Scientist: An exposed tryptophan, just ahead of the active-site cysteines, marks this site on a Mollicutes thioredoxin. The binder is an antibody Fv.

The target sequence is: MVKKITEQEFENERIGTILVDFYADWCGPCKMVSPIVDELSEDNNDIAFRKVNVDEEANLAIRYNVRSIPTLILFKEGKEVDRVVGFAPKQKLQSWLDSHK

The starting design is: VH: QVQLVQSGAEVKETGESLNISCKVSGNISSDLIVSWVRQMPGNGLEWMGRIDVDNSAKNYRPSFQGHVTISADKSTSTAYLQWRSLKASDTAMYYCARESPYDEEEDEYYHAFDIWGQGTMVTVSS VL: EIVMTQSPLTLPVTPGAPASISCRSSQSLDLFGGNSTLDWYLQKPGQSPQLLIYLASKRASGVPDRFSGSGSGTDFTLKISRVEAEDVGVYYCMQNLLRADFGQGTRLEIK

The predicted pose of the binder on its target:
Amino acid sequence: MVKKITEQEFENERIGTILVDFYADWCGPCKMVSPIVDELSEDNNDIAFRKVNVDEEANLAIRYNVRSIPTLILFKEGKEVDRVVGFAPKQKLQSWLDSHK
Amino acid sequence: QVQLVQSGAEVKETGESLNISCKVSGNISSDLIVSWVRQMPGNGLEWMGRIDVDNSAKNYRPSFQGHVTISADKSTSTAYLQWRSLKASDTAMYYCARESPYDEEEDEYYHAFDIWGQGTMVTVSS
Amino acid sequence: EIVMTQSPLTLPVTPGAPASISCRSSQSLDLFGGNSTLDWYLQKPGQSPQLLIYLASKRASGVPDRFSGSGSGTDFTLKISRVEAEDVGVYYCMQNLLRADFGQGTRLEIK
């Protein structure tokens, strides 16, 4: 189960590997990717999975230049290392995560 | 088949309120997301905003936020575009369009406007 | 806001001749999976817009195969292999990554 976080909660979680799913409730592709991210969170215990609603956390989305949704951003030790723009199936996302391990 | 049927043409004066509608008919098997698009006389298409009819979540082009209100009635599968006080510059054709997110052949999601309403002409005299 | 720039703005074409319309975006429209989220719409005189091409290159249902789309990144092209009289109208490219942005339109005319 992927936890929805605020900007302040994000700032407090800057240790380790974190994947953040940037989404909105009006975003059709986001609804398709959400169950995939839930499955990935169960299969990748070494990664903390979080989601951020861009309508509720506009400043965080602006800070990381999120100009499309869904966008998945991978952070290591508080720094962005890569991102995925748009929908992708689980196998592609898993391979992408594996390439950063 | 899914169709978008818009309310009829409107002739108004500046300062009047207006509510135009876009009713989705047919079998709806997925989330219904409706966008509004403005076309001023002699001009191109301009996206105004969108609404998820089921949860009422909405997203506006910033220049339209506060100028118009987009709303929906889930029970009738109808989206609305509303003005509290019309201006002469609101004279335009207004279209609604459905976003079709899923392509079964490509197994990929996209945001194309695959079905459009017939348009509602709004004329605002000063 | 992503600026969508079309060229030409007016395109006179002899019936049966090919036509090509360019669309450039101010930022990449590429998706992770390899497709680009760029649509093309046609608005015939007096009609609502209709979808022609989605994901840069995929034809919508019922669209003749004389229409083709190509491109990636920031540069996209719509081609009509042989223009017919029914192709007259205004062509728009559009992106819809967060908010939708249309190009300014290309008016195709038969000369």
């Amino acid at each position: 189960m992927v936890k929805k976080i605020t900007e302040q909660e994000f700032e407090n979680e800057r240790i380790g590997t974190i994947l953040v799913d940037f989404y909105a409730d009006w975003c059709g592709p986001c609804k398709m990717v959400s169950p995939i991210v839930d499955e990935l969170s169960e299969d990748n215990n070494d990664i903390a999975f979080r989601k951020v609603n861009v309508d509720e956390e506009a400043n965080l989305a602006i800070r990381y230049n999120v100009r499309s949704i869904p966008t998945l951003i991978l952070f290591k030790e508080g720094k962005e290392v890569d991102r995925v723009v748009g929908f992708a199936p689980k196998q592609k996302l898993q391979s992408w995560l594996d390439s950063h391990k | 088949q899914v169709q978008l049927v818009q309310s009829g043409a409107e002739v108004k004066e500046t300062g009047e309120s207006l509510n135009i509608s876009c009713k989705v008919s047919g079998n709806i098997s997925s989330d219904l997301i409706v966008s509004w698009v403005r076309q001023m006389p002699g001009n191109g298409l301009e996206w105004m905003g969108r609404i998820d009819v089921d949860n009422s979540a909405k997203n506006y082009r910033p220049s339209f936020q506060g100028h118009v209100t987009i709303s929906a009635d889930k029970s009738t599968s109808t989206a609305y575009l509303q003005w509290r006080s019309l201006k002469a510059s609101d004279t335009a054709m207004y279209y609604c369009a459905r976003e079709s997110p899923y392509d079964e052949e490509e197994d990929e999601y996209y945001h194309a406007f695959d079905i459009w309403g017939q348009g509602t002409m709004v004329t605002v005299s000063s | 806001e992503i600026v969508m720039t079309q060229s030409p703005l007016t395109l006179p074409v002899t019936p049966g001749a090919p036509a090509s319309i360019s669309c450039r975006s101010s930022q990449s429209l590429d998706l992770f999976g390899g497709n680009s989220t760029l649509d093309w719409y046609l608005q015939k005189p007096g009609q609502s817009p209709q979808l022609l091409i989605y994901l840069a290159s995929k034809r919508a249902s019922g669209v003749p195969d004389r229409f083709s789309g190509s491109g990636s990144g920031t540069d996209f092209t719509l081609k009509i292999s042989r223009v017919e009289a029914e192709d007259v109208g205004v062509y728009y490219c559009m992106q819809n990554l967060l908010r939708a942005d249309f190009g300014q339109g290309t008016r195709l005319e038969i000369k």

How do they meet?

Colleague: Every structure and binding effect here is computed, not measured. Numbering is sequential along each chain; HC and LC mark the antibody's heavy and light chains, and unmarked residues belong to the target. The HC surrounds that tryptophan, W26, and the neighbouring helix around P29, K31 and M32. The LC covers R67 to I69 and a patch running from V84 to W96.

Scientist: Can the LC L98→I variant out-bind the starting design?

Colleague: No, it is predicted to fall short. In CDR-L3, leucine rests against W26, R67 and I69. Isoleucine adds S68, but backbone hydrogen bonds from LC L97 to I69 and LC G33 to K92 disappear. Branching close to the backbone may shift the loop. Leucine stays.

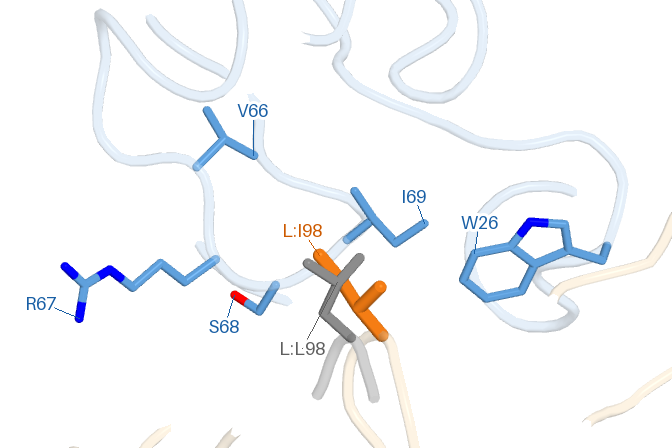
LC L98→I, with the old side chain gray, the new one orange, and target W26 and V66 to I69 blue. These views use one predicted model apiece and draw its polar contacts as dashes; a bond that most other predictions lack is treated as absent in the text.

Scientist: How's binding affected by HC Y109→R + LC L97→Y?

Colleague: Negatively, in the prediction, so both are dropped. The CDR-H3 tyrosine lies over G28, P29 and F87; arginine loses G28 and brings charge to a nonpolar surface. The new LC tyrosine still touches S68 but lacks leucine's backbone bond to I69, and LC G33 loses its bond to K92. Either substitution could be responsible.

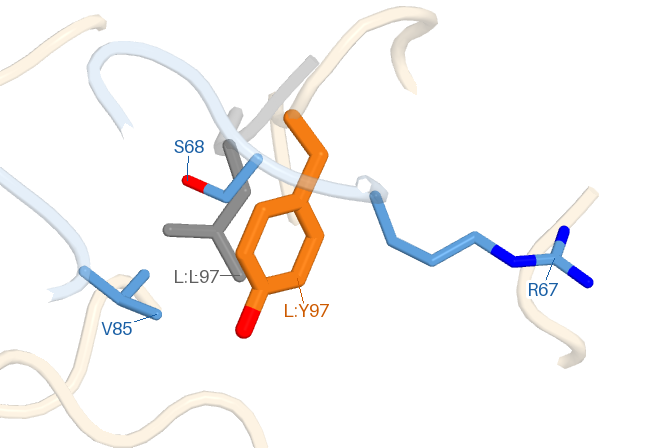
LC L97→Y beside target R67, S68 and V85.

Scientist: Is HC R50→F deleterious to binding?

Colleague: Yes, it is predicted to be severely deleterious, and arginine stays. This CDR-H2 residue lies against W26. The variant has no reliable modelled placement, so its contacts are unknown. Arginine can set its positive charge against an aromatic ring, which may be what phenylalanine cannot replace.

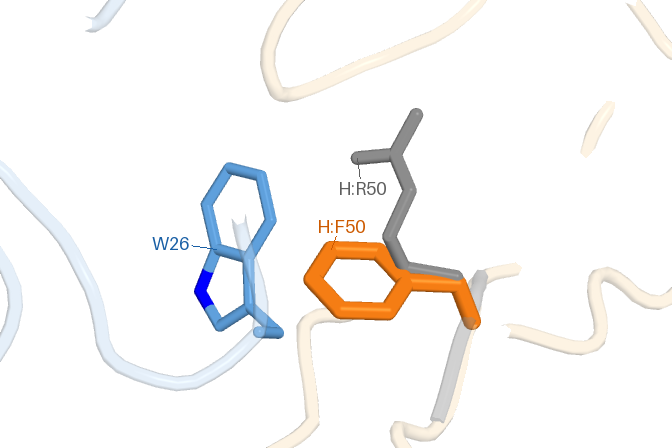
HC R50→F near target W26, with the variant laid onto the earlier design's pose.

Scientist: Tell me whether LC Q27→D + LC L98→M gains or loses affinity.

Colleague: It gains predicted affinity and becomes the parent sequence, the basis for further substitutions. In CDR-L1, glutamine merely touches R67, whereas aspartate forms a salt bridge with it. Methionine keeps leucine's contacts with W26, R67 and I69 and adds V66 and S68, perhaps because its flexible, unbranched chain follows the surface. This round cannot divide the credit.

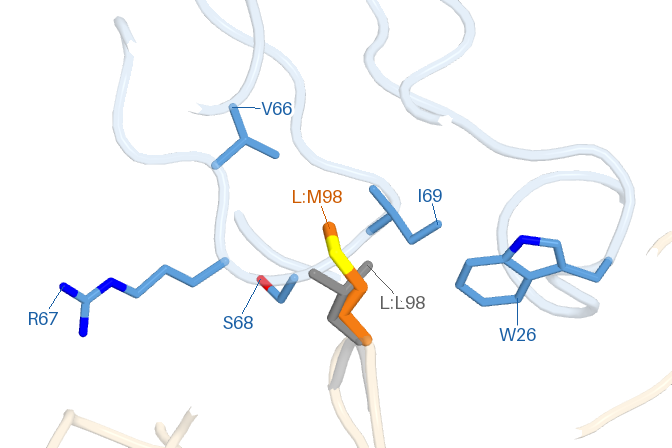
LC L98→M among target W26 and V66 to I69.

Scientist: Characterise the binding outcome of LC D30→L.

Colleague: Predicted binding is essentially unchanged, so aspartate stays. Both side chains only graze V85 from CDR-L1, which probably explains why exchanging a charge for a hydrocarbon matters so little.

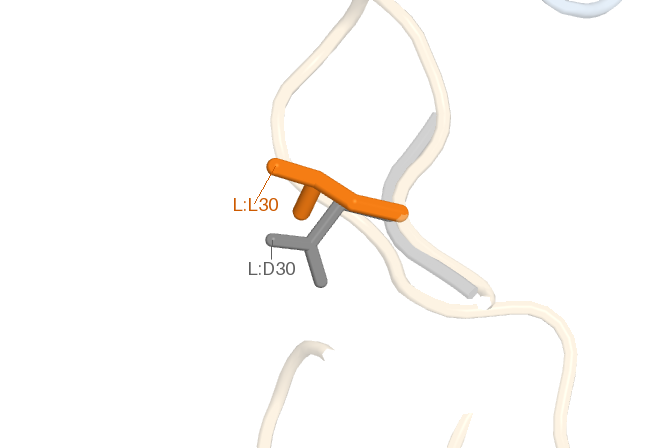
LC D30→L, with no target residue close enough to be drawn.

Scientist: How would you characterise the impact of HC R50→M + HC A57→G on the bound state?

Colleague: The modelled bound state is greatly destabilised, and neither is kept. Methionine still touches W26, but without arginine's charge. Alanine, also in CDR-H2, fits against D25 and W26, while glycine hardly reaches W26. HC D52 gains contact with W26 and HC K58 a backbone hydrogen bond to it, but HC Y102 loses F87. The missing charge, the missing methyl or a looser loop could each contribute.

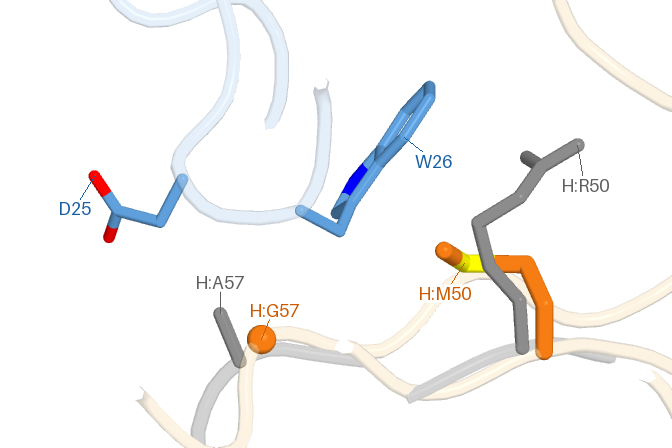
HC R50→M + HC A57→G around target D25 and W26.

Scientist: Can HC H111→D + LC R99→Y out-bind the parent sequence?

Colleague: Yes, it is predicted to, and both carry forward. In CDR-H3, aspartate touches P29 just as histidine does, and neither residue at LC 99, in CDR-L3, has a consistent target contact. Elsewhere, LC F32 gains contact with L93 and a backbone hydrogen bond to K92. The local contacts don't explain the gain; either substitution might act indirectly by resettling the loops.

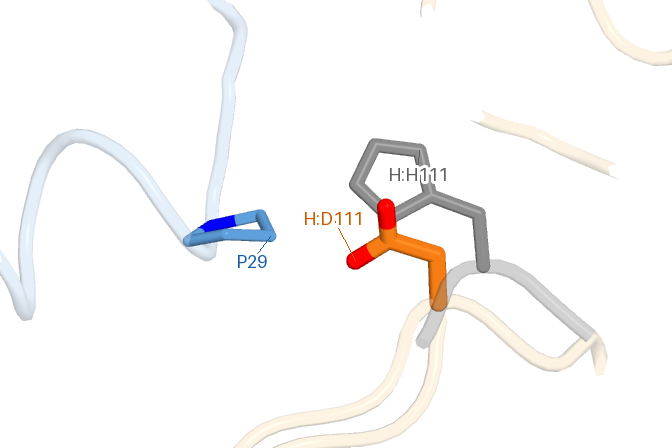
HC H111→D beside target P29.

Scientist: How's binding affected by HC Y109→E + LC F32→P?

Colleague: Very negatively, as computed, so the parent sequence stands. Tyrosine covers G28, P29, M32 and F87, and glutamate holds none of them. The CDR-L1 phenylalanine nestles among V84, A88, K92, L93 and W96, with backbone hydrogen bonds to V85 and K92. Proline, which has no backbone NH to donate, only touches V85. LC M98 also loses W26. Both nonpolar patches lose cover, so both substitutions may contribute.

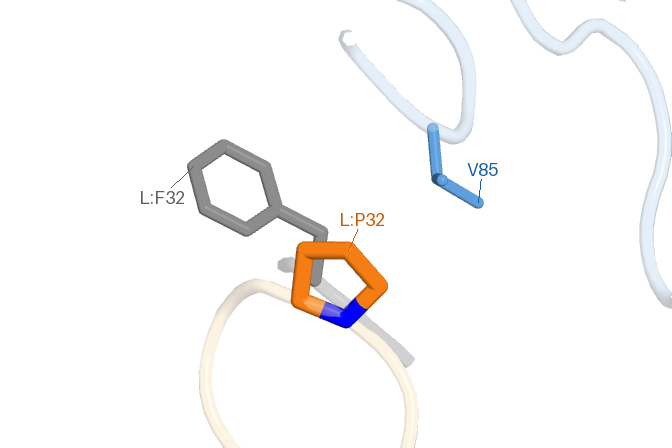
LC F32→P near target V85, with the old binder laid onto the new pose.

Scientist: Is HC Y109→V deleterious to binding?

Colleague: No, it is predicted to be advantageous, and it joins the parent sequence. Valine gives up G28 but keeps P29, M32 and F87. HC P101 now meets G28, HC D31 rests against K31, and the backbone bond between LC L97 and I69 returns. A compact nonpolar side chain seems to cover this patch while letting the neighbouring loops settle closer.

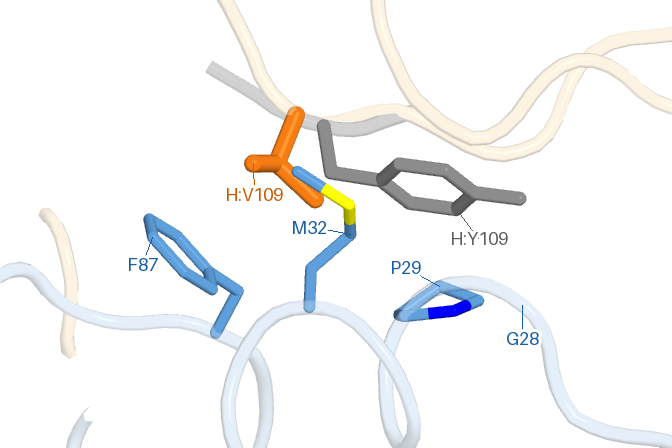
HC Y109→V with target G28, P29, M32 and F87.

Scientist: Tell me whether LC G33→Y gains or loses affinity.

Colleague: Neither; predicted affinity is about the same, and glycine stays. This CDR-L1 glycine bonds backbone to backbone with F87. Tyrosine instead lies against A88, P89 and K92, while LC F32 loses its K92 hydrogen bond and L93 contact, and LC L97 its I69 bond. The added surface apparently just offsets those losses.

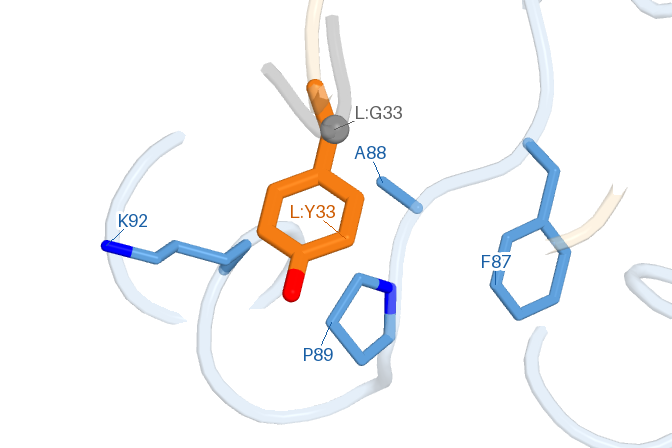
LC G33→Y with target F87, A88, P89 and K92.

Scientist: Characterise the binding outcome of HC P101→Y.

Colleague: Predicted binding improves, making this the new parent sequence. From CDR-H3, proline reaches only G28, while tyrosine extends along the helix to K31 and M32 as well. Its broad ring plausibly suits the methionine and the hydrocarbon stem of the lysine, and no contact is lost elsewhere.

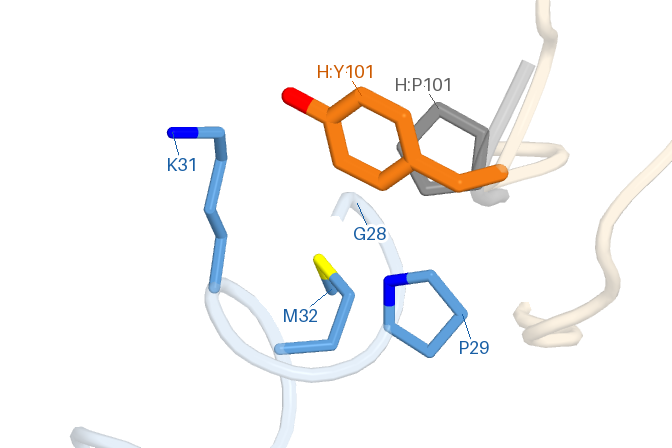
HC P101→Y with target G28, P29, K31 and M32.

Scientist: What is the impact of HC A57→P + LC L31→M on the bound state?

Colleague: The modelled bound state is destabilised, so both are discarded. Proline keeps alanine's contacts with D25 and W26, and in CDR-L1 methionine touches G86 as leucine does. However, HC N55 loses its hydrogen bond to the D25 backbone. Proline's rigidity may distort CDR-H2, though the two effects aren't separated.

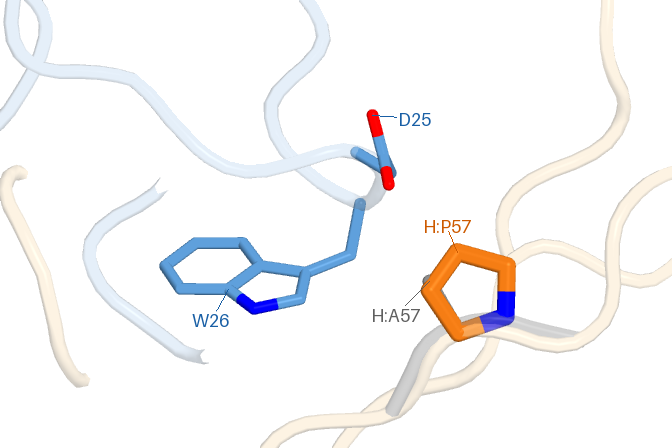
HC A57→P beside target D25 and W26.

Scientist: Can the LC D27→N variant out-bind the parent sequence?

Colleague: No, it ties in the prediction, and aspartate stays. Asparagine is similar in shape but neutral, and the salt bridge to R67 vanishes with nothing lasting in its place. That bridge therefore seems to add little, perhaps because water competes for it. This hints that LC M98 matters more in the earlier pair, without proving it.

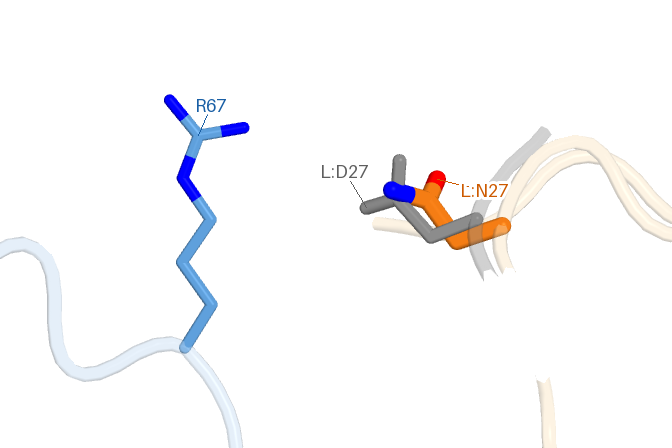
LC D27→N near target R67.

Scientist: How's binding affected by LC D27→H + LC F32→Q?

Colleague: Negatively, by prediction, and neither carries forward. Histidine lets go of R67. Glutamine keeps V84, A88 and the backbone bond to V85, but loses phenylalanine's hold on K92, L93 and W96, although LC G33 gains a backbone bond to K92. Since the salt bridge appears dispensable, the lost ring is the likelier cause.

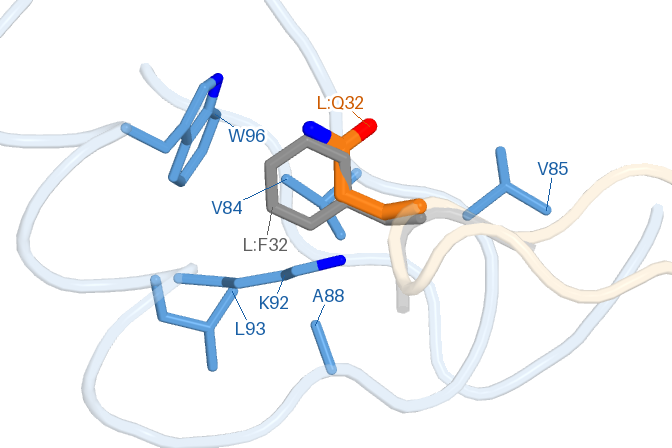
LC F32→Q with target V84, V85, A88, K92, L93 and W96.

Scientist: Is LC F32→Q alone deleterious?

Colleague: Yes, it is predicted to be, so phenylalanine stays. Glutamine retains V84 and the V85 backbone bond, but loses A88, K92, L93 and W96. With the substitution isolated, backbone pairing looks insufficient by itself: this largely hydrophobic hollow seems to want a large nonpolar side chain too.

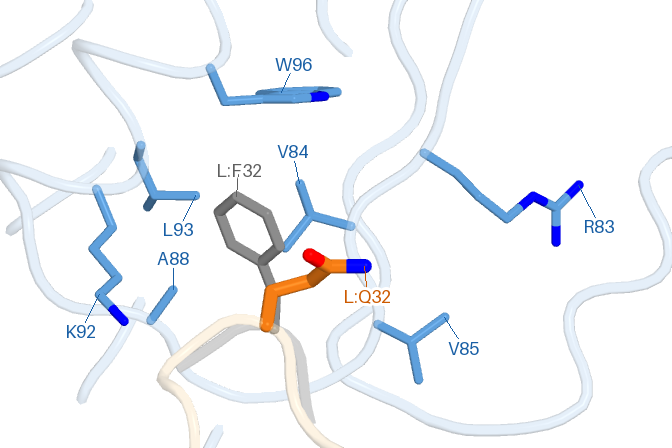
LC F32→Q with target R83 to V85, A88, K92, L93 and W96.

Scientist: How would you characterise the impact of HC N59→F + LC G33→I on the bound state?

Colleague: Its computed stability is essentially unaltered, so neither is adopted. In CDR-H2, phenylalanine touches W26 as asparagine does. Isoleucine trades glycine's F87 backbone bond for contact with A88, and LC F32 loses L93 along with its contact and hydrogen bond to K92. As with tyrosine, bulk at LC 33 seems to disturb its neighbour, though the paired substitutions could mask each other.

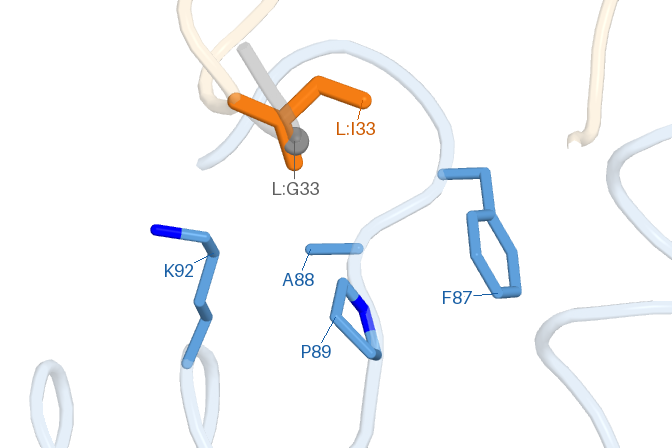
LC G33→I with target F87, A88, P89 and K92.

Scientist: Which design comes out best overall?

Colleague: The one carrying HC P101→Y + HC Y109→V + HC H111→D + LC Q27→D + LC L98→M + LC R99→Y. It is predicted to bind far better than the start, with a confidently modelled interface.

Its sequence is: VH: QVQLVQSGAEVKETGESLNISCKVSGNISSDLIVSWVRQMPGNGLEWMGRIDVDNSAKNYRPSFQGHVTISADKSTSTAYLQWRSLKASDTAMYYCARESYYDEEEDEVYDAFDIWGQGTMVTVSS VL: EIVMTQSPLTLPVTPGAPASISCRSSDSLDLFGGNSTLDWYLQKPGQSPQLLIYLASKRASGVPDRFSGSGSGTDFTLKISRVEAEDVGVYYCMQNLMYADFGQGTRLEIK

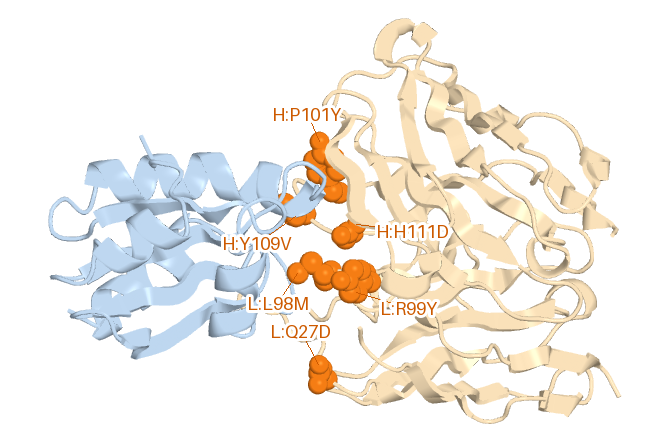
The whole final complex, with the target pale blue, the binder pale orange and side chains that differ from the start as orange spheres.

Scientist: So what does this target want from a binder?

Colleague: The predictions favour nonpolar cover, sized to each patch: an aromatic ring at LC 32 among V84, A88, L93 and W96, compact valine at HC 109 over P29, M32 and F87, and tyrosine at HC 101 along the helix. Around W26 they favour arginine at HC 50, alanine at HC 57 and flexible methionine at LC 98, though the evidence for that alanine and methionine comes from paired substitutions. HC D111 and LC Y99 are supported only together.

The favoured design also keeps salt bridges from HC D31 and HC D52 to K31, and backbone pairing from the LC to I69, V85 and F87. Charge at LC 27 or LC 30 appears optional, and bulk at LC 33 brings no net gain. The predictions argue against replacing HC R50, putting isoleucine at LC 98 or making LC 32 polar, and, less certainly, against charge at HC 109 or proline at HC 57 or LC 32.